Nanobody variants against a RelE/ParE family toxin: a walk through the interface

The target was a bacterial type II toxin-antitoxin system toxin of the RelE/ParE family; the sequence shown may be one domain of it. Toxins of this family are normally held in check by a partner antitoxin.

Target sequence: MKFIETKHLLGQIHSLNERFPKIDHDWQDFEETFSVQLGISLGEGVYKFRCKNSSIPTGKSGGFRIIVKVFENKVLPLMIYSKTDISNVSKVQIITALKKVLEEL

The binder was a nanobody, a single antibody domain that meets its target mainly through three loops, CDR1 to CDR3. Both chains were numbered sequentially as shown.

Starting binder: QVQLVESGGGLVQAGGSLRLSCAASGRTESIRTMGWFRQAPGKERESVAAISVRVDYTHYADSVKGRFTISRDNSKNTVYLQMNSLKPEDTAVYYCAATESAFSINAEEYKYWGQGTQVTVSS

In silico complex, binder last:
Amino acid sequence: MKFIETKHLLGQIHSLNERFPKIDHDWQDFEETFSVQLGISLGEGVYKFRCKNSSIPTGKSGGFRIIVKVFENKVLPLMIYSKTDISNVSKVQIITALKKVLEEL
Amino acid sequence: QVQLVESGGGLVQAGGSLRLSCAASGRTESIRTMGWFRQAPGKERESVAAISVRVDYTHYADSVKGRFTISRDNSKNTVYLQMNSLKPEDTAVYYCAATESAFSINAEEYKYWGQGTQVTVSS
């Protein structure tokens, strides 16, 4: 599966880096170990994933969540966020993110 | 496997300008971000600016915003740092660095480092 890079994604990673300095490593690990089967389907090719947060102490809750759109052999990341910042992501937020990301393509 | 060579440092009067260059060579295909860091005597190394080599995304330290501009020429595997309105506080060794990570301002994520170039700003 090929990941599509966008400035939207890099902006989100950079924003989280201020609090979670190891997010760059955690994101790379997510890319390298990606499997659609590890995600929860949200419909229409959209999937939600858990991603470890190496910047918080072992045994603490609060990993990252990642929303992607999968189509053909490509992965289009829409959102990355900390569970402690956002408990639920609405369909409207996902559609808004998808529109922003698609404008870069 | 990647070599980085900085150039363009030197002595300049306050209010002046310098342009740093960093040429990357070797196996550069895996590089996703390049950046400039600086270290003044007795201080920790700090990020100055970073640029994605694949998408239109940059970051600047607050202390240099509006005065410094990072840019790239991918055909030459080179990044530049245009430094305007220089202050004595900008005096430091400036290091070019490169990473295979998507984007980072943290020095520990940068695998490849140049030798450093001295920038001295006199009052």

The site was formed largely by two helices of the target and the loops beside them. Target Glu5 and Thr6 led into the first helix, which offered Lys7, Leu10, Gly11, His14 and Asn17. Pro21 lay in the loop that followed, and Asp24 and Glu31 on the second helix. It was a mostly polar surface with a greasy spot at Leu10.

In the starting model, the binder's Arg32 (CDR1) formed salt bridges with target Glu5 and Glu31. From CDR2, Arg54 paired with Glu5, Val55 rested on the stretch from Glu5 to Leu10, and Tyr57 and His59 met His14. From CDR3, Phe103 covered Leu10 and His14, Ser104 hydrogen-bonded to Asp24, Asn106 hydrogen-bonded to Asn17, and Glu109 sat near Asp24.

Nothing here was measured: the structures were modelled, and every effect on binding was read from a structure prediction model's own scoring of the interface. Each variant was compared with the reference, meaning the best design up to that point.

1. The first variant carried N106R, in CDR3. Swapping it in was predicted to leave the nanobody a stronger binder of the target, so it became the reference. Asn106 had made one hydrogen bond to target Asn17. Arg106 bonded to both the side chain and the backbone of Asn17 and also lay against Pro21, while the binder's Tyr57 lost its hydrogen bond to His14. The longer side chain probably helped by reaching more of the target.

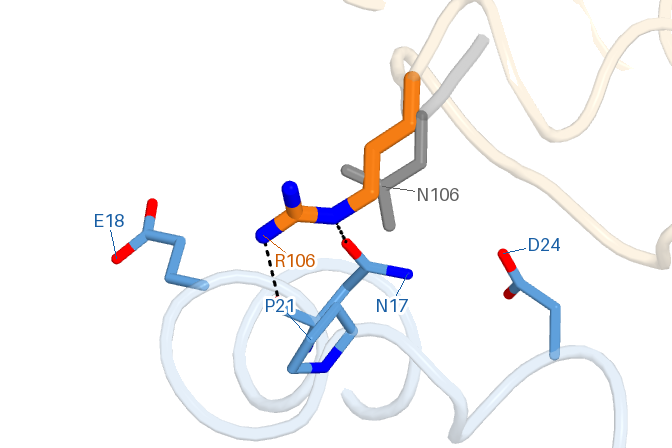
Close-up of N106R, with the old side chain in gray, the new one in orange and target residues including Asn17, Pro21 and Asp24 in blue. The close-ups each come from a single predicted structure, whose polar contacts are dashed; some don't hold up in repeat predictions, and the text doesn't count them.

2. Next came R32G + V55W + I105T, one mutation in each CDR. Predicted verdict: destabilizing for binding, and the reference stayed. The binder settled in a different pose. Gly32 had no steady contact in place of the salt bridges to Glu5 and Glu31, and neither did Thr105, where Ile105 had touched His14. Trp55 moved to another patch, among Ile4, Phe71, Leu76 and Leu102. A large aromatic may have favored that greasier surface, but the three mutations could not be separated.

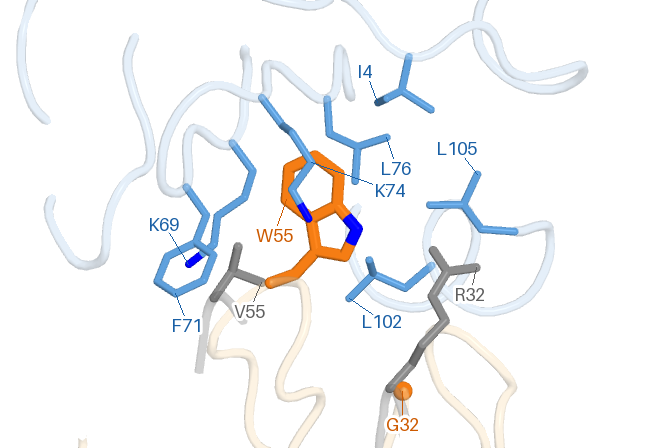
Close-up of V55W and R32G, with the old binder laid onto the new pose and target residues including Ile4, Phe71, Leu76 and Leu102 drawn.

3. The third variant combined S52K in CDR2 with F103R + S104N in CDR3. In this binder, the set was predicted to reduce binding sharply, and it was not carried forward. The model gave no pose reliable enough to read new contacts from. What was put at risk was clear: Phe103 against Leu10 and His14, and the hydrogen bond from Ser104 to Asp24. Trading an aromatic for a charge beside Leu10 plausibly hurt, though no single mutation could be blamed.

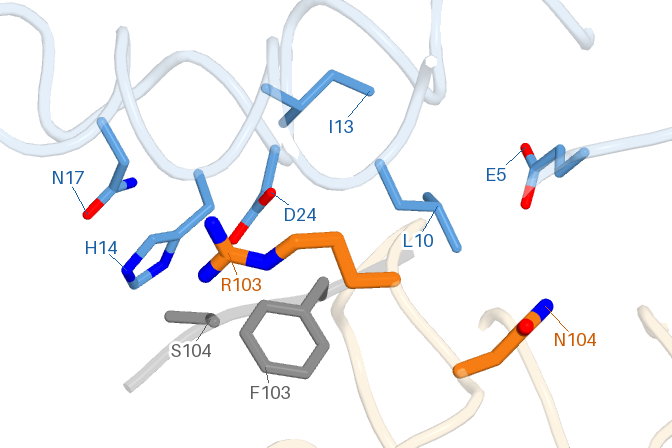
Close-up of F103R and S104N, with target residues including Leu10, His14, Asn17 and Asp24 drawn.

4. Then S52R was scored alone, in CDR2. Predicted result: a loss, and a large one, so the reference held. Ser52 had made only slight contact with target Leu10, yet with arginine there the model no longer settled on a trustworthy pose. A likely reason is that a long, charged side chain did not suit a small space next to a greasy residue.

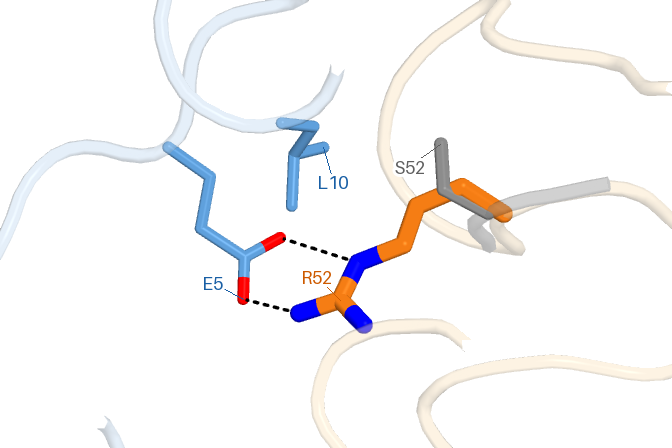
Close-up of S52R, with target residues Glu5 and Leu10 drawn.

5. The fifth variant returned to position 106 with R106G. Swapping it in was predicted to leave a weaker binder, and the reference was kept. Glycine has no side chain, so the hydrogen bonds to Asn17 and the contact with Pro21 disappeared. Ile105 also lost its contact with His14, although Tyr57 regained its hydrogen bond there. The simplest inference is that the side chain at 106 had been doing useful work.

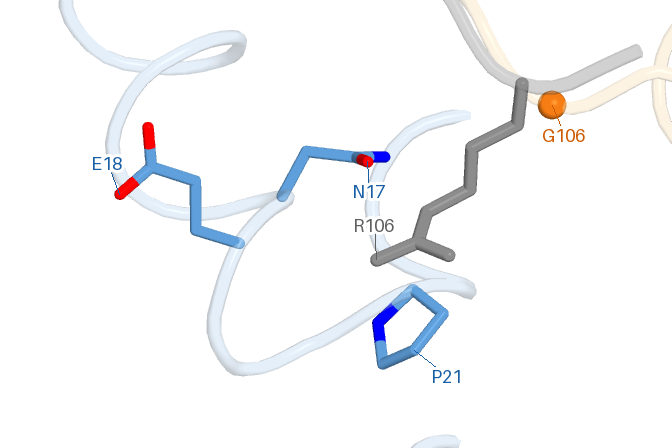
Close-up of R106G, with target residues Asn17, Glu18 and Pro21 drawn.

6. Three CDR3 mutations came together next: S101R + F103W + I105V. Predicted verdict: stabilizing for binding, and this variant became the reference. Ser101 had hardly met the target; Arg101 formed a salt bridge with Asp24 and hydrogen bonds to His25 and Gln28. Trp103 kept the contacts with Leu10 and His14 and added a hydrogen bond to His14. Val105 still touched His14. Opposite charges at Arg101 and Asp24 offer a likely reason, but the gain belonged to the set.

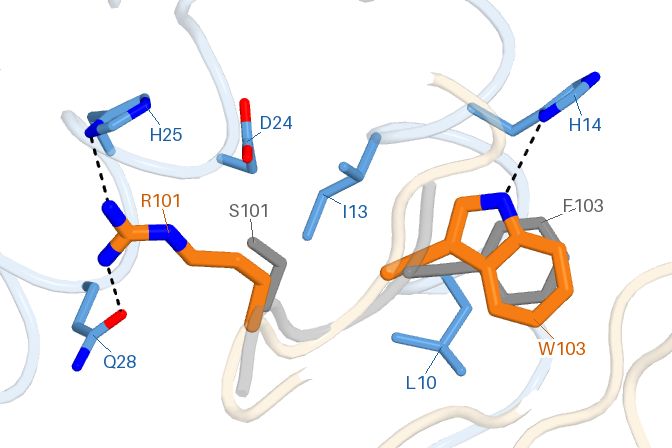
Close-up of F103W and S101R, with target residues including Leu10, His14, Asp24 and Gln28 drawn.

7. The seventh variant was R106Q. In this binder, the mutation was predicted not to alter binding appreciably, and the reference stayed. Gln106 gave up the hydrogen bond to the side chain of Asn17 but kept the one to its backbone, along with the contact with Pro21. Glutamine is also polar and fairly long, which may be why it served about as well.

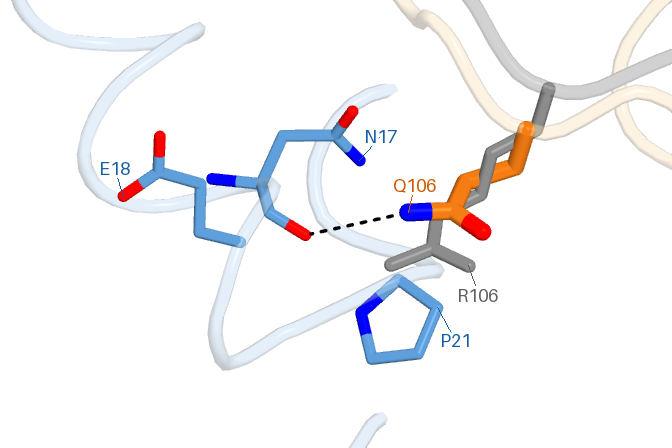
Close-up of R106Q, with target residues Asn17, Glu18 and Pro21 drawn.

8. E109S, at the far end of CDR3, was scored next. Predicted result: a gain, and it became the reference. Glu109 had sat close to target Asp24, negative beside negative, while also hydrogen-bonding to His25. Ser109 hydrogen-bonded to Asp24 instead. Around it, Ser104 picked up a hydrogen bond to Asn17, and Arg101 lost its bond to His25. Relief of the like-charge clash is the likely explanation.

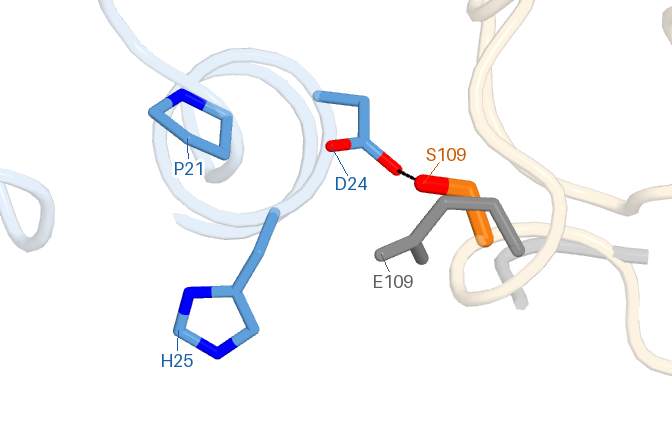
Close-up of E109S, with target residues Pro21, Asp24 and His25 drawn.

9. R106Q was then repeated on the new reference. Swapping it in was again predicted to leave an about equally good binder, so arginine stayed. Arg106 had hydrogen-bonded to the backbone of Asn17 and Glu18; Gln106 kept only the Asn17 bond and still touched Pro21. Ser104 lost its bond to Asn17, while the backbone of Val105 gained one. These exchanges may have roughly cancelled.

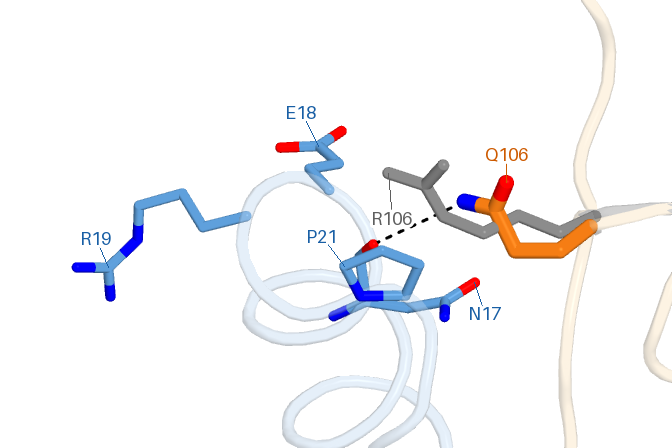
Close-up of R106Q on the later reference, with target residues Asn17, Glu18, Arg19 and Pro21 drawn.

10. The tenth variant carried V55G, in CDR2. Predicted verdict: strongly destabilizing for binding, and it was set aside. Val55 had rested on Glu5, Thr6, Lys7 and Leu10; Gly55 held none of them steadily. The salt bridge between the binder's Arg54 and Glu5 went too. Losing the greasy side chain that covered Leu10 is the likely root of the drop.

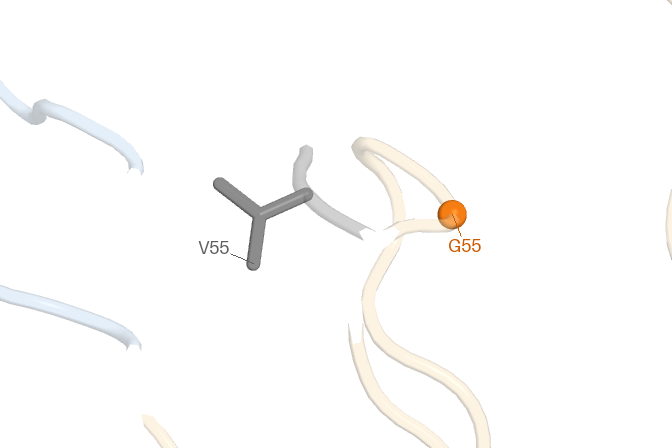
Close-up of V55G, with the old binder laid onto the new pose; no target residue is close enough to be drawn.

11. S104I came next, in the middle of CDR3. In this binder, it was predicted to reduce binding, and the reference held. Ile104 still lay against Asp24 but could not replace serine's hydrogen bond to Asn17. Arg106 also lost its hydrogen bonds to the backbone of Asn17 and Glu18. A greasy side chain probably suited these polar neighbors poorly.

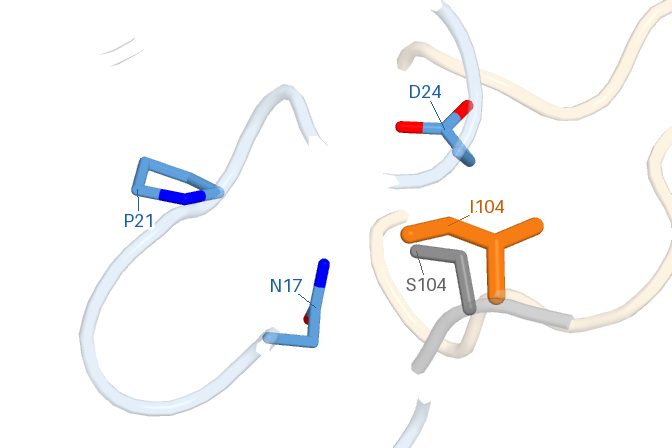
Close-up of S104I, with target residues Asn17, Pro21 and Asp24 drawn.

12. V55I was scored next. Predicted result: neutral, with no change of reference. Ile55 covered the same four target residues as valine. Nearby, the binder's Asp56 gained a salt bridge with Lys7, while Tyr57 lost its contact with His14. The two side chains are close in size and equally greasy, which fits the even result.

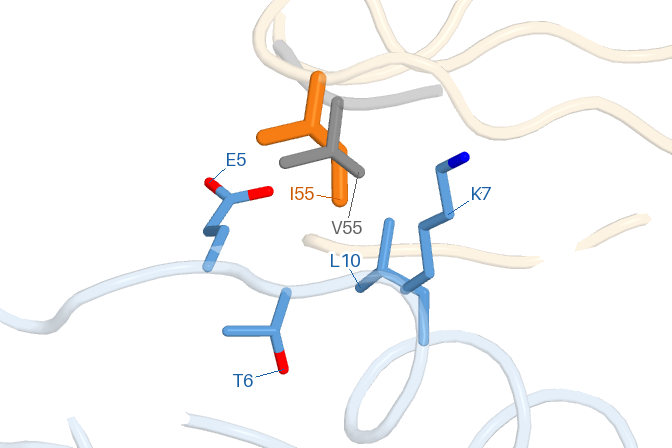
Close-up of V55I, with target residues Glu5, Thr6, Lys7 and Leu10 drawn.

13. The next variant carried R54L, in CDR2. Swapping it in was predicted to leave an about equally good binder, and the reference stayed. Leu54 still touched Glu5 but gave up the salt bridge. Ser52 gained a hydrogen bond to Glu5, which may have made up for part of the loss.

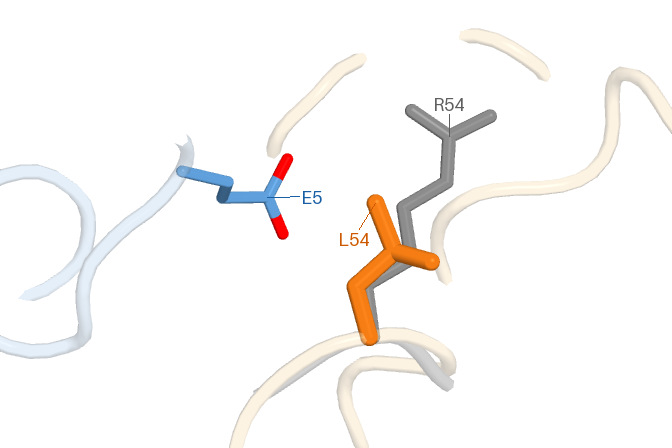
Close-up of R54L, with target residue Glu5 drawn.

14. Position 104 came up again with S104Y. Predicted verdict: strongly destabilizing for binding, so serine stayed. On paper Tyr104 did more than serine: it kept the hydrogen bond to Asn17, added one to the backbone of Pro21, and touched Asn17, Pro21 and Asp24. Arg106 lost its bond to the backbone of Glu18, but the contacts do not account for so large a drop. Tyrosine's bulk may have been the problem.

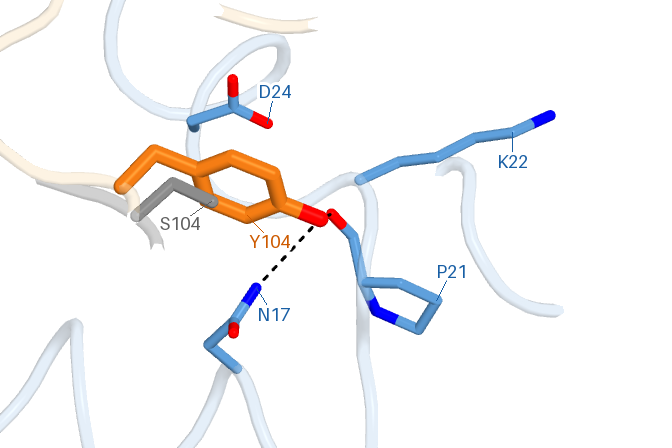
Close-up of S104Y, with target residues Asn17, Pro21, Lys22 and Asp24 drawn.

15. The fifteenth variant joined R54Y + V55Q in CDR2 with S109D in CDR3. In this binder, the set was predicted to reduce binding sharply, and it was not kept. No dependable pose emerged, so the new contacts could not be read. S109D put a negative charge back near Asp24, and V55Q put a polar group over Leu10. Either may have contributed, but the variant did not separate them.

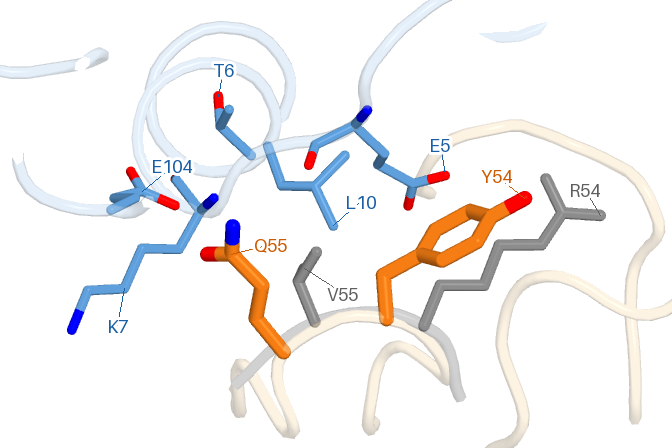
Close-up of V55Q and R54Y, with the variant laid onto the earlier design's pose and target residues including Glu5, Lys7 and Leu10 drawn.

16. Last came E100R, at the start of CDR3. Predicted result: neutral, and the reference was unchanged. Glu100 had only grazed target Gln28, and Arg100 did the same. With so little contact on either side, even a reversal of charge had little to act on.

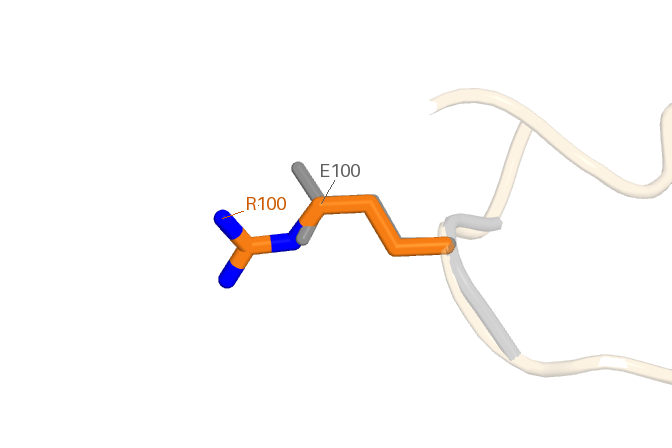
Close-up of E100R; no target residue is close enough to be drawn.

The best design overall was therefore the variant from the eighth trial, carrying N106R, S101R, F103W, I105V and E109S. It was predicted to be a far stronger binder than the starting nanobody.

Final binder: QVQLVESGGGLVQAGGSLRLSCAASGRTESIRTMGWFRQAPGKERESVAAISVRVDYTHYADSVKGRFTISRDNSKNTVYLQMNSLKPEDTAVYYCAATERAWSVRAESYKYWGQGTQVTVSS

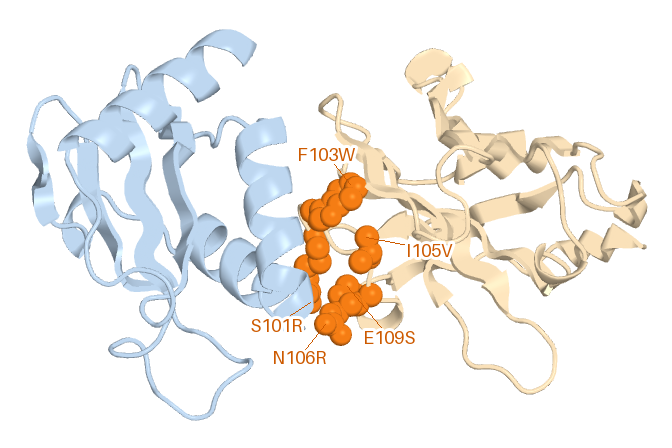
The whole final complex, with the target in pale blue, the binder in pale orange and the side chains that differ from the start as orange spheres.

What, then, did this target want from a binder? The predictions favored a compact, greasy side chain at position 55, over Leu10: valine and isoleucine did equally well, and glycine did far worse. At 106 they favored a long polar side chain that reached Asn17 and Pro21, with arginine and glutamine about level and glycine worse. At 104, between Asn17 and Asp24, they favored small, polar serine over isoleucine and, by more, over tyrosine. At 109, near the negative Asp24, serine was preferred to glutamate.

Other lessons were less certain. Arg101 opposite Asp24 and Trp103 over Leu10 and His14 arrived together in a winning set, so their separate worth is unknown. Arg32 faced two glutamates, but its loss was modelled only alongside other mutations. Tyr57 and His59 met His14 throughout the final interface and were never changed. The salt bridge from Arg54 appeared dispensable, since leucine did as well, and position 100 was indifferent to charge.

The predictions advised against arginine at 52, bare glycine at 55 or 106, and bulk or grease at 104. They also gave reason for caution about negative charge near Asp24. More contacts did not always mean a better prediction, as Tyr104 showed. Whether any of these designs binds in reality remains to be tested.